The site on coenzyme PQQ synthesis protein D (PqqD) from Actinomycetes posed a problem of mixed chemistry. Its mostly helical surface placed aliphatic side chains and a methionine beside arginines, carboxylates and a histidine, so a binder had to cover a nonpolar patch while accommodating charges of both signs. The binder was a 122-residue nanobody (VHH).

Target sequence: MSLRISDSIIWQETGDGISLYHTETGDFHSLNETGSKIWELVASEGEREKIITRLAEEFAGDNALVTVHIMRDVDRFLASMVEQGLLEE

Starting nanobody sequence: EVQLVESGGGLVQPGGSLTLSCAASGFTFSNYVMAWYRQAPGKKRELVAGITVTGTTLYMDSVKGRFTISRDNAKNSVYLQMNSLRAEDTAVYYCAALEDPDDDDRDPNEYWGQGTLVTVSS

Modelled complex:
């Protein structure tokens, strides 16, 4: 399954993360540090497994239990972004 | 009562195949991330493969292309198909469940099976 940023979204980096603007709804969203990292990975990787792998390498190291928590959390975050129309799958 | 019951372990020669099964009860299976871990003598327990509630899978590098995790929510079961087995795959394999809760305010439940032994030897 491949993810992409919706054509309706404009975003920019700020000092504290990424800000999103939905051009059709007029809504603004602010992503925290973790959400901003996930957003950038969607733009470059596009695949859920690859995004999870990259985050596990960065944050879990060799801790296998933390890796499963990352899988769950990233999967939930991506599903929410698709539901809100920020990402498409 | 929550139960995770692994089966399918055994003795197999290098290059052989085994299918591990894990039957779950006592919780809403479809709301749980399911995973297989393994622990070899003298080593730390390590994640082998995981599968999320949406079906996203992850594999450790050394098993990619050889192992396949799958789930059947109708049977409350998760599986690990292990092909091209090597001596280094010898371990006790554990089924694990991590809750993906609707309510973010509580800690997710985490459950573990008792393990099934896989031995890969000539």
């Amino acid at each position: 399954m491949s993810l992409r940023i919706s054509d309706s979204i404009i975003w920019q980096e700020t000092g504290d993360g990424i800000s999103l603007y939905h051009t059709e709804t007029g809504d603004f969203h602010s992503l925290n540090e973790t959400g901003s990292k996930i957003w950038e990975l969607v733009a470059s990787e596009g695949e859920r497994e690859k995004i999870i792998t990259r985050l596990a390498e960065e944050f879990a190291g060799d801790n296998a239990l933390v890796t499963v928590h990352i899988m769950r959390d990233v999967d939930r975050f991506l599903a929410s972004m698709v539901e809100q129309g920020l990402l498409e799958e | 009562e929550v139960q995770l019951v692994e089966s399918g372990g055994g003795l197999v020669q290098p290059g052989g195949s085994l299918t591990l099964s894990c039957a779950a009860s006592g919780f809403t299976f479809s709301n749980y991330v399911m995973a297989w871990y393994r622990q070899a003598p003298g080593k730390k327990r390590e994640l082998v493969a995981g599968i999320t509630v949406t079906g996203t899978t992850l594999y450790m590098d050394s098993v990619k292309g050889r192992f396949t995790i799958s789930r059947d929510n109708a049977k409350n079961s998760v599986y690990l198909q292990m092909n091209s087995l090597r001596a280094e795959d010898t371990a006790v394999y554990y089924c694990a469940a991590l809750e993906d809760p609707d309510d973010d305010d509580r800690d997710p439940n985490e459950y573990w099976g008792q393990g099934t032994l896989v031995t890969v030897s000539s």

All structures, and all gains or losses of binding, were computed rather than measured. Each mutant was derived from the running best, initially the starting nanobody. Numbering is sequential along each chain and follows no antibody scheme, and residues belong to the binder unless assigned to the target.

## Mutant 1

Asparagine was put in place of Leu58 in CDR2, and leucine in place of Asp100 in CDR3. Leu58 had rested against target Ile52, Thr53 and Met71, while Asp100 had touched target Arg72 and formed a salt bridge with target Arg76. The predicted effect on binding was detrimental. No reliable pose emerged, and the loss of either nonpolar packing or charge pairing could have contributed.

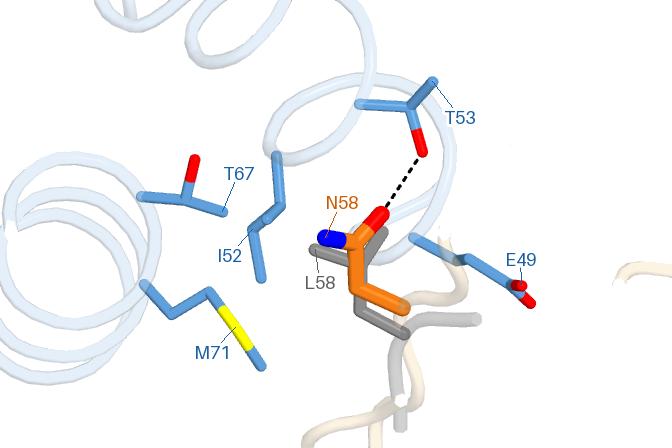
Asparagine (orange) in place of Leu58 (gray), with target residues in blue, including Ile52, Thr53 and Met71. Here and below, any dashes link polar atoms that lie close in one sampled model; the description keeps to bonds found in a majority of the models.

## Mutant 2

This mutant had glutamate in place of Thr54 (CDR2), which had hydrogen-bonded to target Asp75, and asparagine in place of Asp104 (CDR3), which had paired with target Arg76. If both substitutions were made, binding would be expected to stay about the same. Glu54 lay near the like charge of target Asp75, and Asn104 made no stable contact, suggesting that neither original interaction was essential. The pair was not retained.

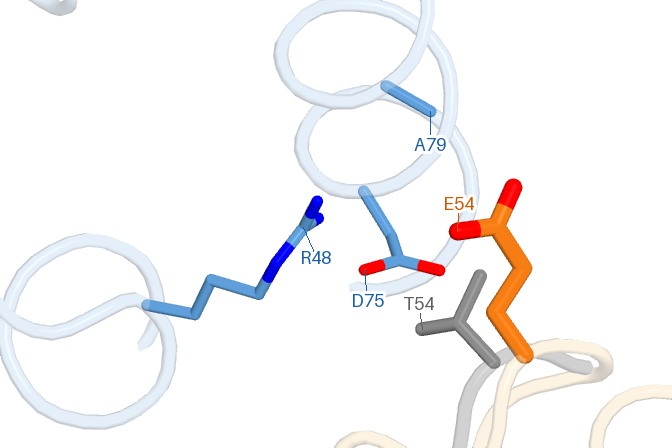
Glutamate in place of Thr54, with target Arg48, Asp75 and Ala79.

## Mutant 3

Aspartate was introduced in place of Glu99, a CDR3 residue whose backbone had hydrogen-bonded to target Arg72. Modelled binding strength seemed level with the running best, which remained unchanged. The bond survived, as was reasonable for an interaction made through the main chain. Elsewhere, Thr56 gained contact with target Ile52, while Leu58 lost its contacts with target Ile52 and Thr53.

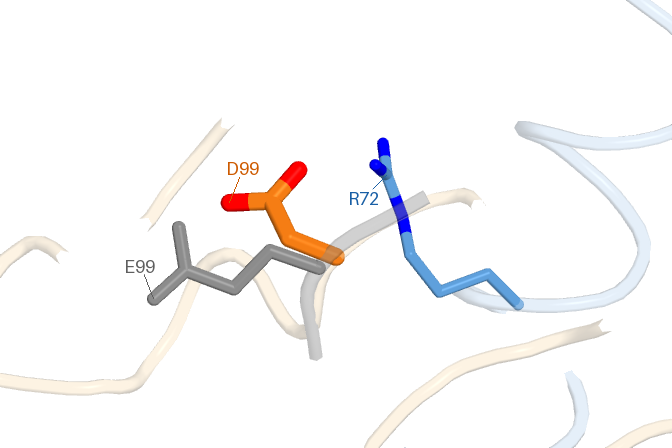
Aspartate in place of Glu99, with target Arg72.

## Mutant 4

Lysine was put in place of Thr52 in CDR2, which had lain against target Met71 and Asp75 and hydrogen-bonded to the latter. The computed effect on binding was unfavorable, and the complex could not be modelled with confidence. Although lysine might have paired with the aspartate, its long side chain probably did not fit the space that threonine had occupied.

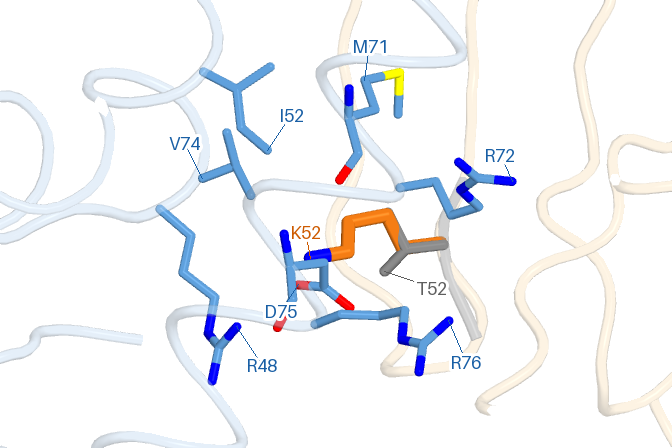
Lysine in place of Thr52, overlaid on the earlier design's pose, with target Met71, Arg72 and Asp75.

## Mutant 5

Proline in place of Val33 (CDR1) was combined with leucine in place of Ile51 (CDR2). Val33 had leaned on target Arg72, whereas Ile51 had only grazed target Met71. If these changes were made, binding would be compromised, according to the prediction. The pose was uncertain, so contacts offered no explanation, although proline's backbone constraints or leucine's different branching might have disturbed the loops.

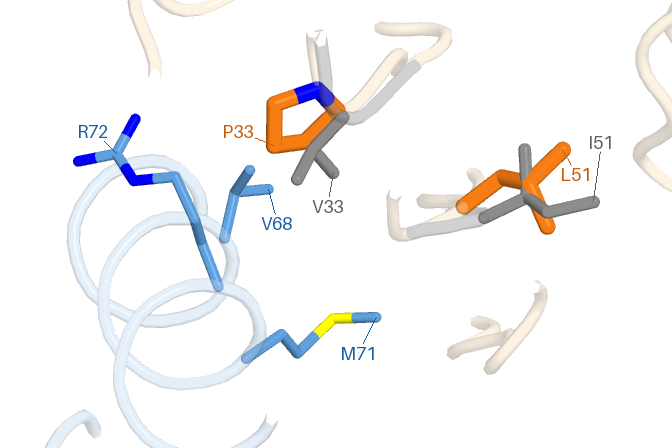
Proline in place of Val33 and leucine in place of Ile51, with target Val68, Met71 and Arg72.

## Mutant 6

Isoleucine was put in place of Thr56 (CDR2), and glutamine in place of Asp104. Thr56 had touched target Arg48 and hydrogen-bonded to target Asp75, and Asp104 had formed a salt bridge with target Arg76. Predicted binding strength seemed comparable to the running best, and the mutant was set aside. Ile56 packed against target Arg48 and Ile52, while Gln104 scarcely reached target Arg76. Added nonpolar contact may have offset the lost polar interactions.

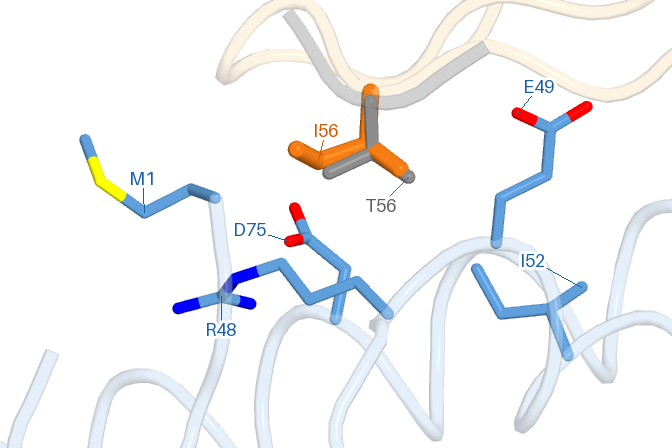
Isoleucine in place of Thr56, with target Arg48, Ile52 and Asp75.

## Mutant 7

This mutant carried aspartate in place of Leu58, which had covered target Ile52, Thr53 and Met71. The effect on modelled binding was detrimental, and no dependable pose was found. As a lone substitution, it implicated position 58 directly, probably because a carboxylate is costly to strip of water against a largely nonpolar patch.

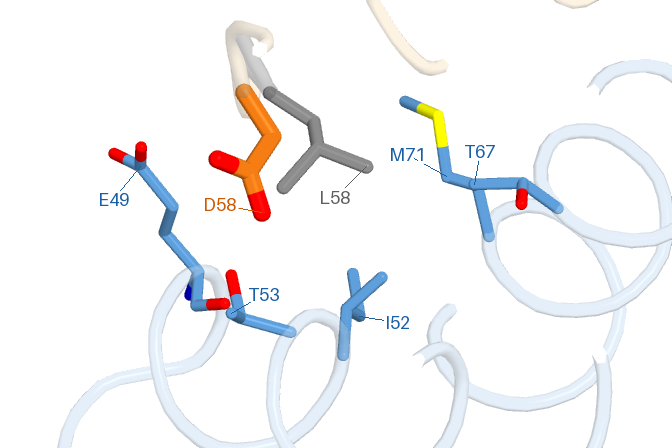
Aspartate in place of Leu58, overlaid on the earlier design's pose, with target Ile52, Thr53 and Met71.

## Mutant 8

Valine was introduced in place of Pro101 in CDR3, whose backbone had hydrogen-bonded to target Arg76. If this substitution were made, binding would be expected to improve, and the mutant became the running best. Val101 made only marginal contact with target Arg76, and Leu58 lost contact with target Thr53, so the contacts did not explain the gain. Removing the proline ring may have let the loop settle more comfortably.

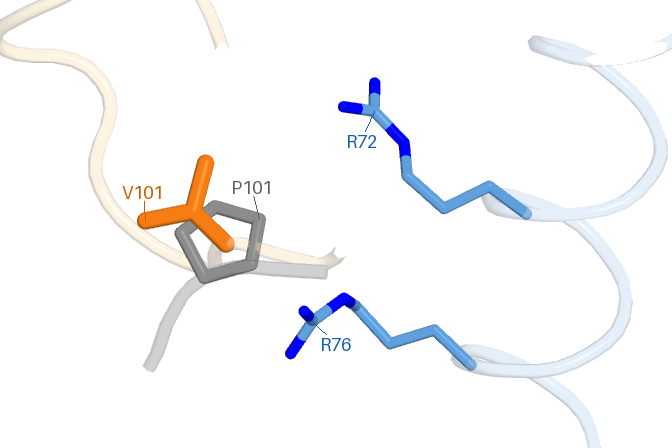
Valine in place of Pro101, with target Arg72 and Arg76.

## Mutant 9

Glutamate in place of Thr56 and tryptophan in place of Glu99 were added to the Val101 design. Thr56 had contacted target Arg48 and Asp75, and the Glu99 backbone had bonded to target Arg72. Computed binding strength seemed far lower than for the running best. The binder could not be placed reliably. Repulsion from target Asp75 and crowding by the indole ring were both plausible causes.

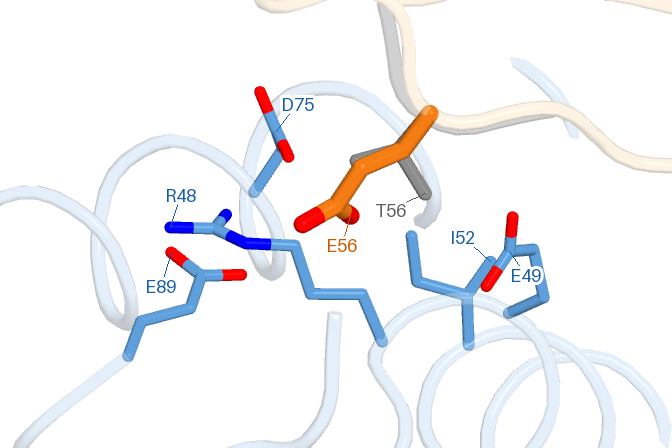
Glutamate in place of Thr56, overlaid on the earlier design's pose, with target Arg48, Glu49 and Asp75.

## Mutant 10

Glycine was put in place of Thr52, and tyrosine in place of Thr56. Both threonines had hydrogen-bonded to target Asp75, and they had touched target Met71 and Arg48, respectively. The predicted effect on binding was adverse, with no trustworthy pose. Glycine may have left a gap, or tyrosine may have been too large, and the pairing left these possibilities unresolved.

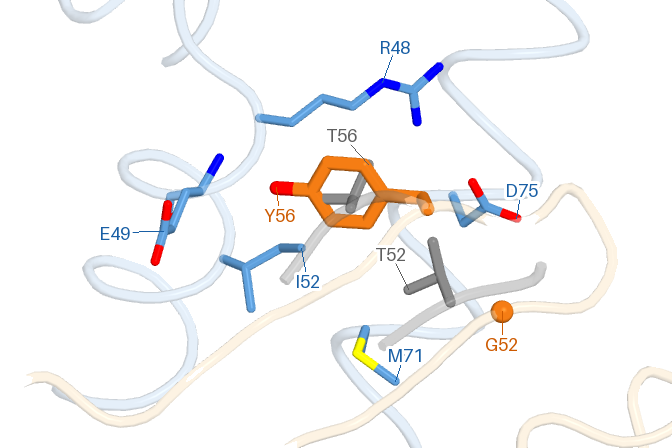
Tyrosine in place of Thr56 and glycine in place of Thr52, with target Arg48, Met71 and Asp75.

## Mutant 11

This mutant had glycine in place of Leu58, which had lain on target Ile52 and Met71, and tryptophan in place of Asp100, which had engaged target Arg72 and Arg76. If both were made, binding would be expected to suffer severely. No pose was well supported. Glycine presumably left the nonpolar patch uncovered, though a bulky ring beside the arginines could also have contributed.

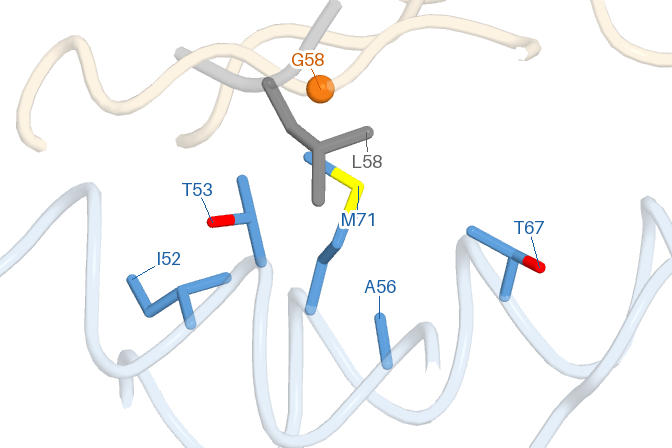
Glycine in place of Leu58, with target Ile52, Thr53 and Met71.

## Mutant 12

Glutamate in place of Ile51 accompanied phenylalanine in place of Leu58. Ile51 had just brushed target Met71, and Leu58 had packed against target Ile52 and Met71. Modelled binding strength seemed lower than for the running best. Phe58 kept both contacts and added target Thr67, while Glu51 remained peripheral, so the contacts did not account for the decline. The new charge or the rigid ring may have strained CDR2.

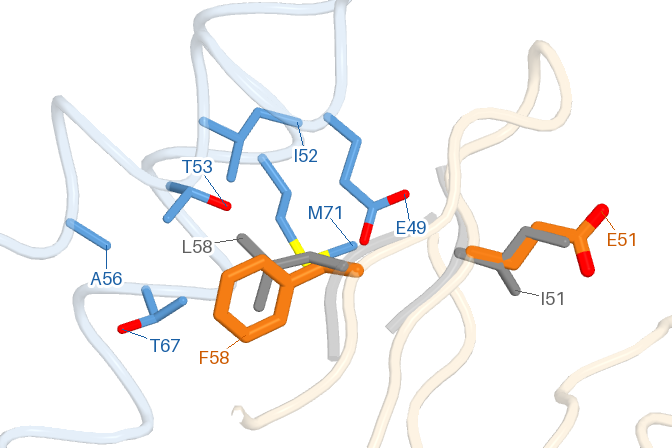
Phenylalanine in place of Leu58 and glutamate in place of Ile51, with target Ile52, Thr67 and Met71.

## Mutant 13

Asparagine was put in place of Asp100, and proline in place of Asp104. Asp100 had touched target Arg72 and paired with target Arg76, whereas Asp104 by then had no persistent contact. The computed effect on binding was neutral, and neither substitution was kept. Asn100 still touched target Arg72, and Pro104 stayed unengaged. Asp102 formed a new salt bridge with target Arg76, which probably compensated for the one removed.

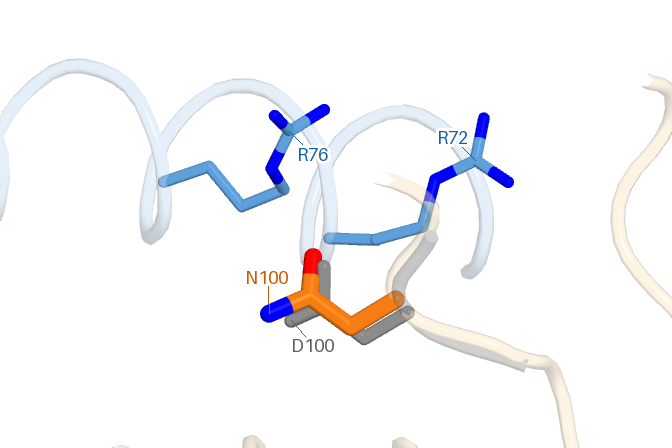
Asparagine in place of Asp100, with target Arg72 and Arg76.

## Mutant 14

Asparagine in place of Thr54 was combined with histidine in place of Leu98 (CDR3). Thr54 had touched and hydrogen-bonded to target Asp75, and Leu98 had rested on target Val68 and His69. If both were made, binding would be expected to improve greatly, and this mutant became the running best.

Asn54 preserved the hydrogen bond, and His98 remained against target Val68. Glu110 in CDR3 gained a hydrogen bond to target His69, while framework Tyr37 lost its bond to the backbone of target Ala64 and its contact with target Leu65. Histidine may have offered a more polar setting for Glu110, but neither substitution could be credited alone.

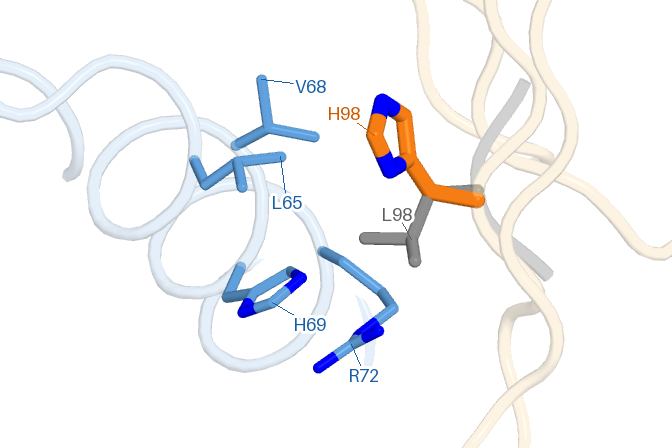
Histidine in place of Leu98, with target Leu65, Val68, His69 and Arg72.

## Mutant 15

With Asn54, His98 and Val101 carried forward, glycine was put in place of Thr56, which had touched target Arg48 and Asp75 and hydrogen-bonded to the latter. Predicted binding strength seemed far below that of the running best. Gly56 made only glancing contacts, and the Glu99 backbone lost its bond to target Arg72. New hydrogen bonds from the Asn54 backbone to target Asp75 and from Thr57 to target Glu49 apparently could not make up for the missing side chain.

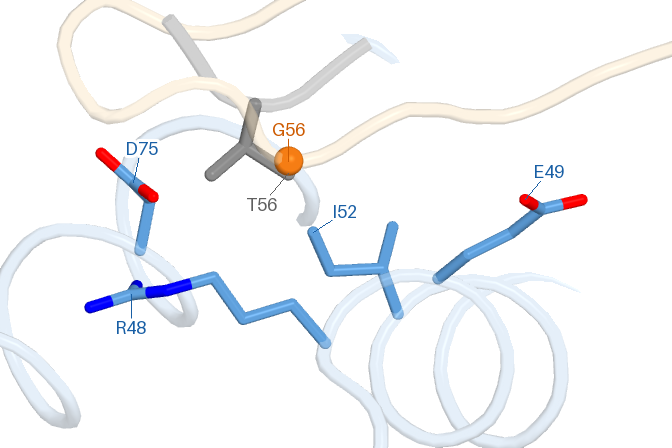
Glycine in place of Thr56, with target Arg48, Glu49, Ile52 and Asp75.

## Mutant 16

Aspartate was introduced in place of the same Thr56, which had sat against target Arg48 and Asp75. The effect on computed binding was strongly detrimental. Asp56 formed a salt bridge with target Arg48 but lay close to target Asp75, and the hydrogen bonds of Glu99 and Glu110 to the target were lost. Repulsion probably outweighed the new ion pair, consistent with the earlier mutant bearing glutamate here.

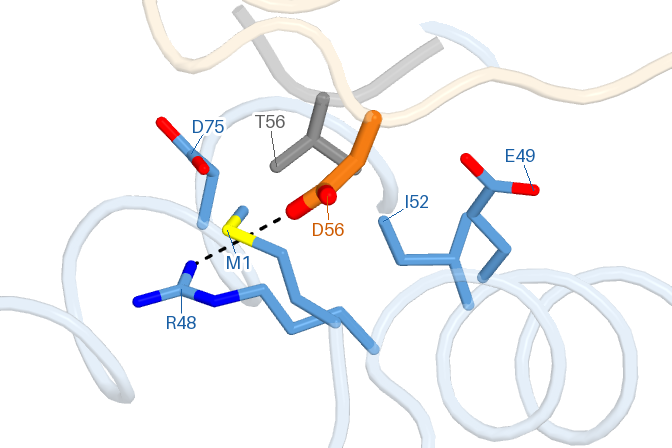
Aspartate in place of Thr56, with target Arg48, Ile52 and Asp75.

## Mutant 17

This mutant had glutamine in place of Gly50 and isoleucine in place of Thr57. Both CDR2 residues had lightly touched target Met71, and Thr57 had also skimmed target Glu49. If these changes were made, binding would be expected to weaken greatly. The pose could not be established. A side chain at position 50 may have lacked room, although an effect of Ile57 could not be excluded.

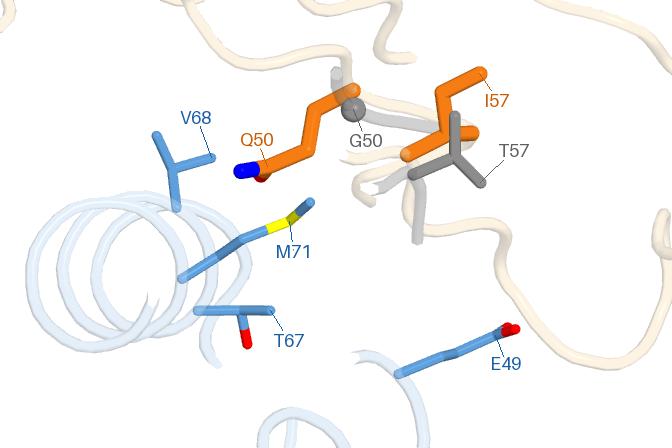
Glutamine in place of Gly50 and isoleucine in place of Thr57, with target Glu49, Val68 and Met71.

## Mutant 18

Threonine was restored in place of Asn54, which had bonded to target Asp75, and isoleucine was put in place of His98, which had touched target Val68. Modelled binding strength seemed far lower than for the running best. Both local contacts persisted, but Glu110 lost its bond to target His69 and framework Leu47 lost contact with target Ala64. This supported a link between His98 and the Glu110 bond, though positions 54 and 98 had again changed together.

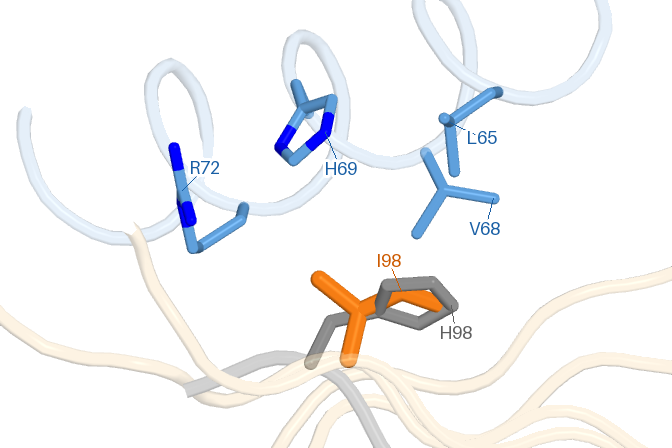
Isoleucine in place of His98, with target Val68, His69 and Arg72.

## Mutant 19

Histidine was put in place of Glu110, which had hydrogen-bonded to target His69 and formed a salt bridge with target Arg72. The predicted effect on binding was detrimental. His110 kept neither interaction and only grazed target His69. Contacts shifted elsewhere too, but the likeliest reason was that a mostly neutral imidazole could not stand in for a carboxylate beside arginine.

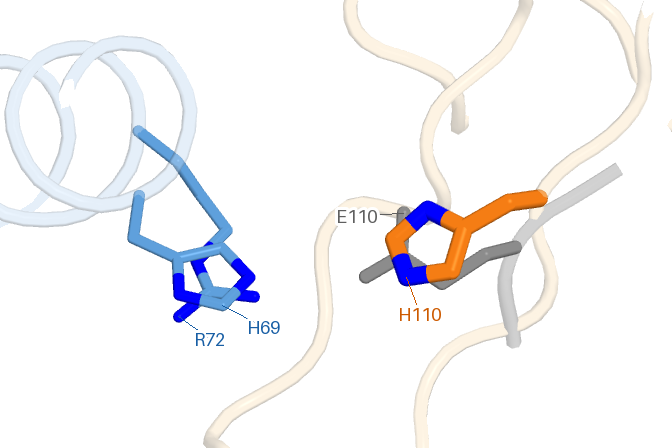
Histidine in place of Glu110, with target His69 and Arg72.

## Final design and preferences of the site

The overall best was mutant 14, with asparagine in place of Thr54, histidine in place of Leu98 and valine in place of Pro101. Its predicted binding was far better than that of the starting nanobody, and its interface was modelled with confidence.

Final nanobody sequence: EVQLVESGGGLVQPGGSLTLSCAASGFTFSNYVMAWYRQAPGKKRELVAGITVNGTTLYMDSVKGRFTISRDNAKNSVYLQMNSLRAEDTAVYYCAAHEDVDDDDRDPNEYWGQGTLVTVSS

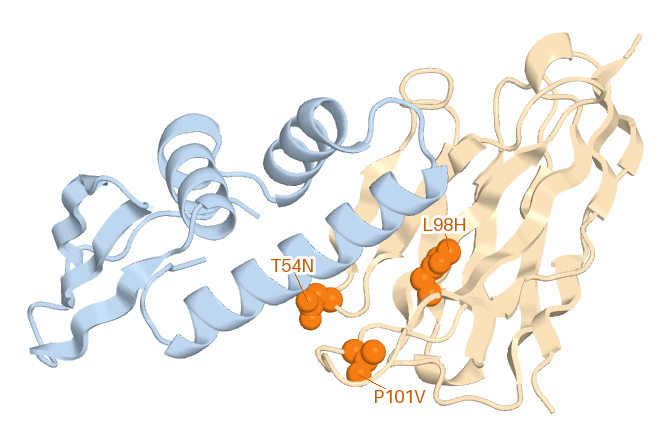
The whole final complex, with the target in pale blue, the binder in pale orange and the side chains of Asn54, His98 and Val101 as orange spheres.

The predictions favored compact, uncharged hydrogen-bond donors around target Asp75, supplied by Thr52, Asn54 and Thr56. At position 56, a branched shape may have mattered more than the hydroxyl, since isoleucine was tolerated in a double mutant. Leucine was preferred at position 58, over target Ile52 and Met71. Framework Tyr37, Leu47 and Trp112 extended the packing across target Ala64, Leu65, Thr67 and Val68, and Lys44 paired with target Asp62, although these framework positions were never varied.

In CDR3, the predictions favored His98 against target Val68 (in combination with Asn54), valine over proline at position 101, and a carboxylate at position 110 for target His69 and Arg72. Val33, the backbones of Glu99 and Val101, and Asp100 engaged target Arg72 or Arg76, with Asp102 apparently able to take over the salt bridge. The predictions disfavored lysine at position 52, glycine or an acid at position 56, aspartate at position 58 and histidine at position 110. Less certainly, because the evidence came from paired substitutions, they also argued against other replacements of Leu58 and against disturbing Val33, Gly50, Ile51 or Thr57.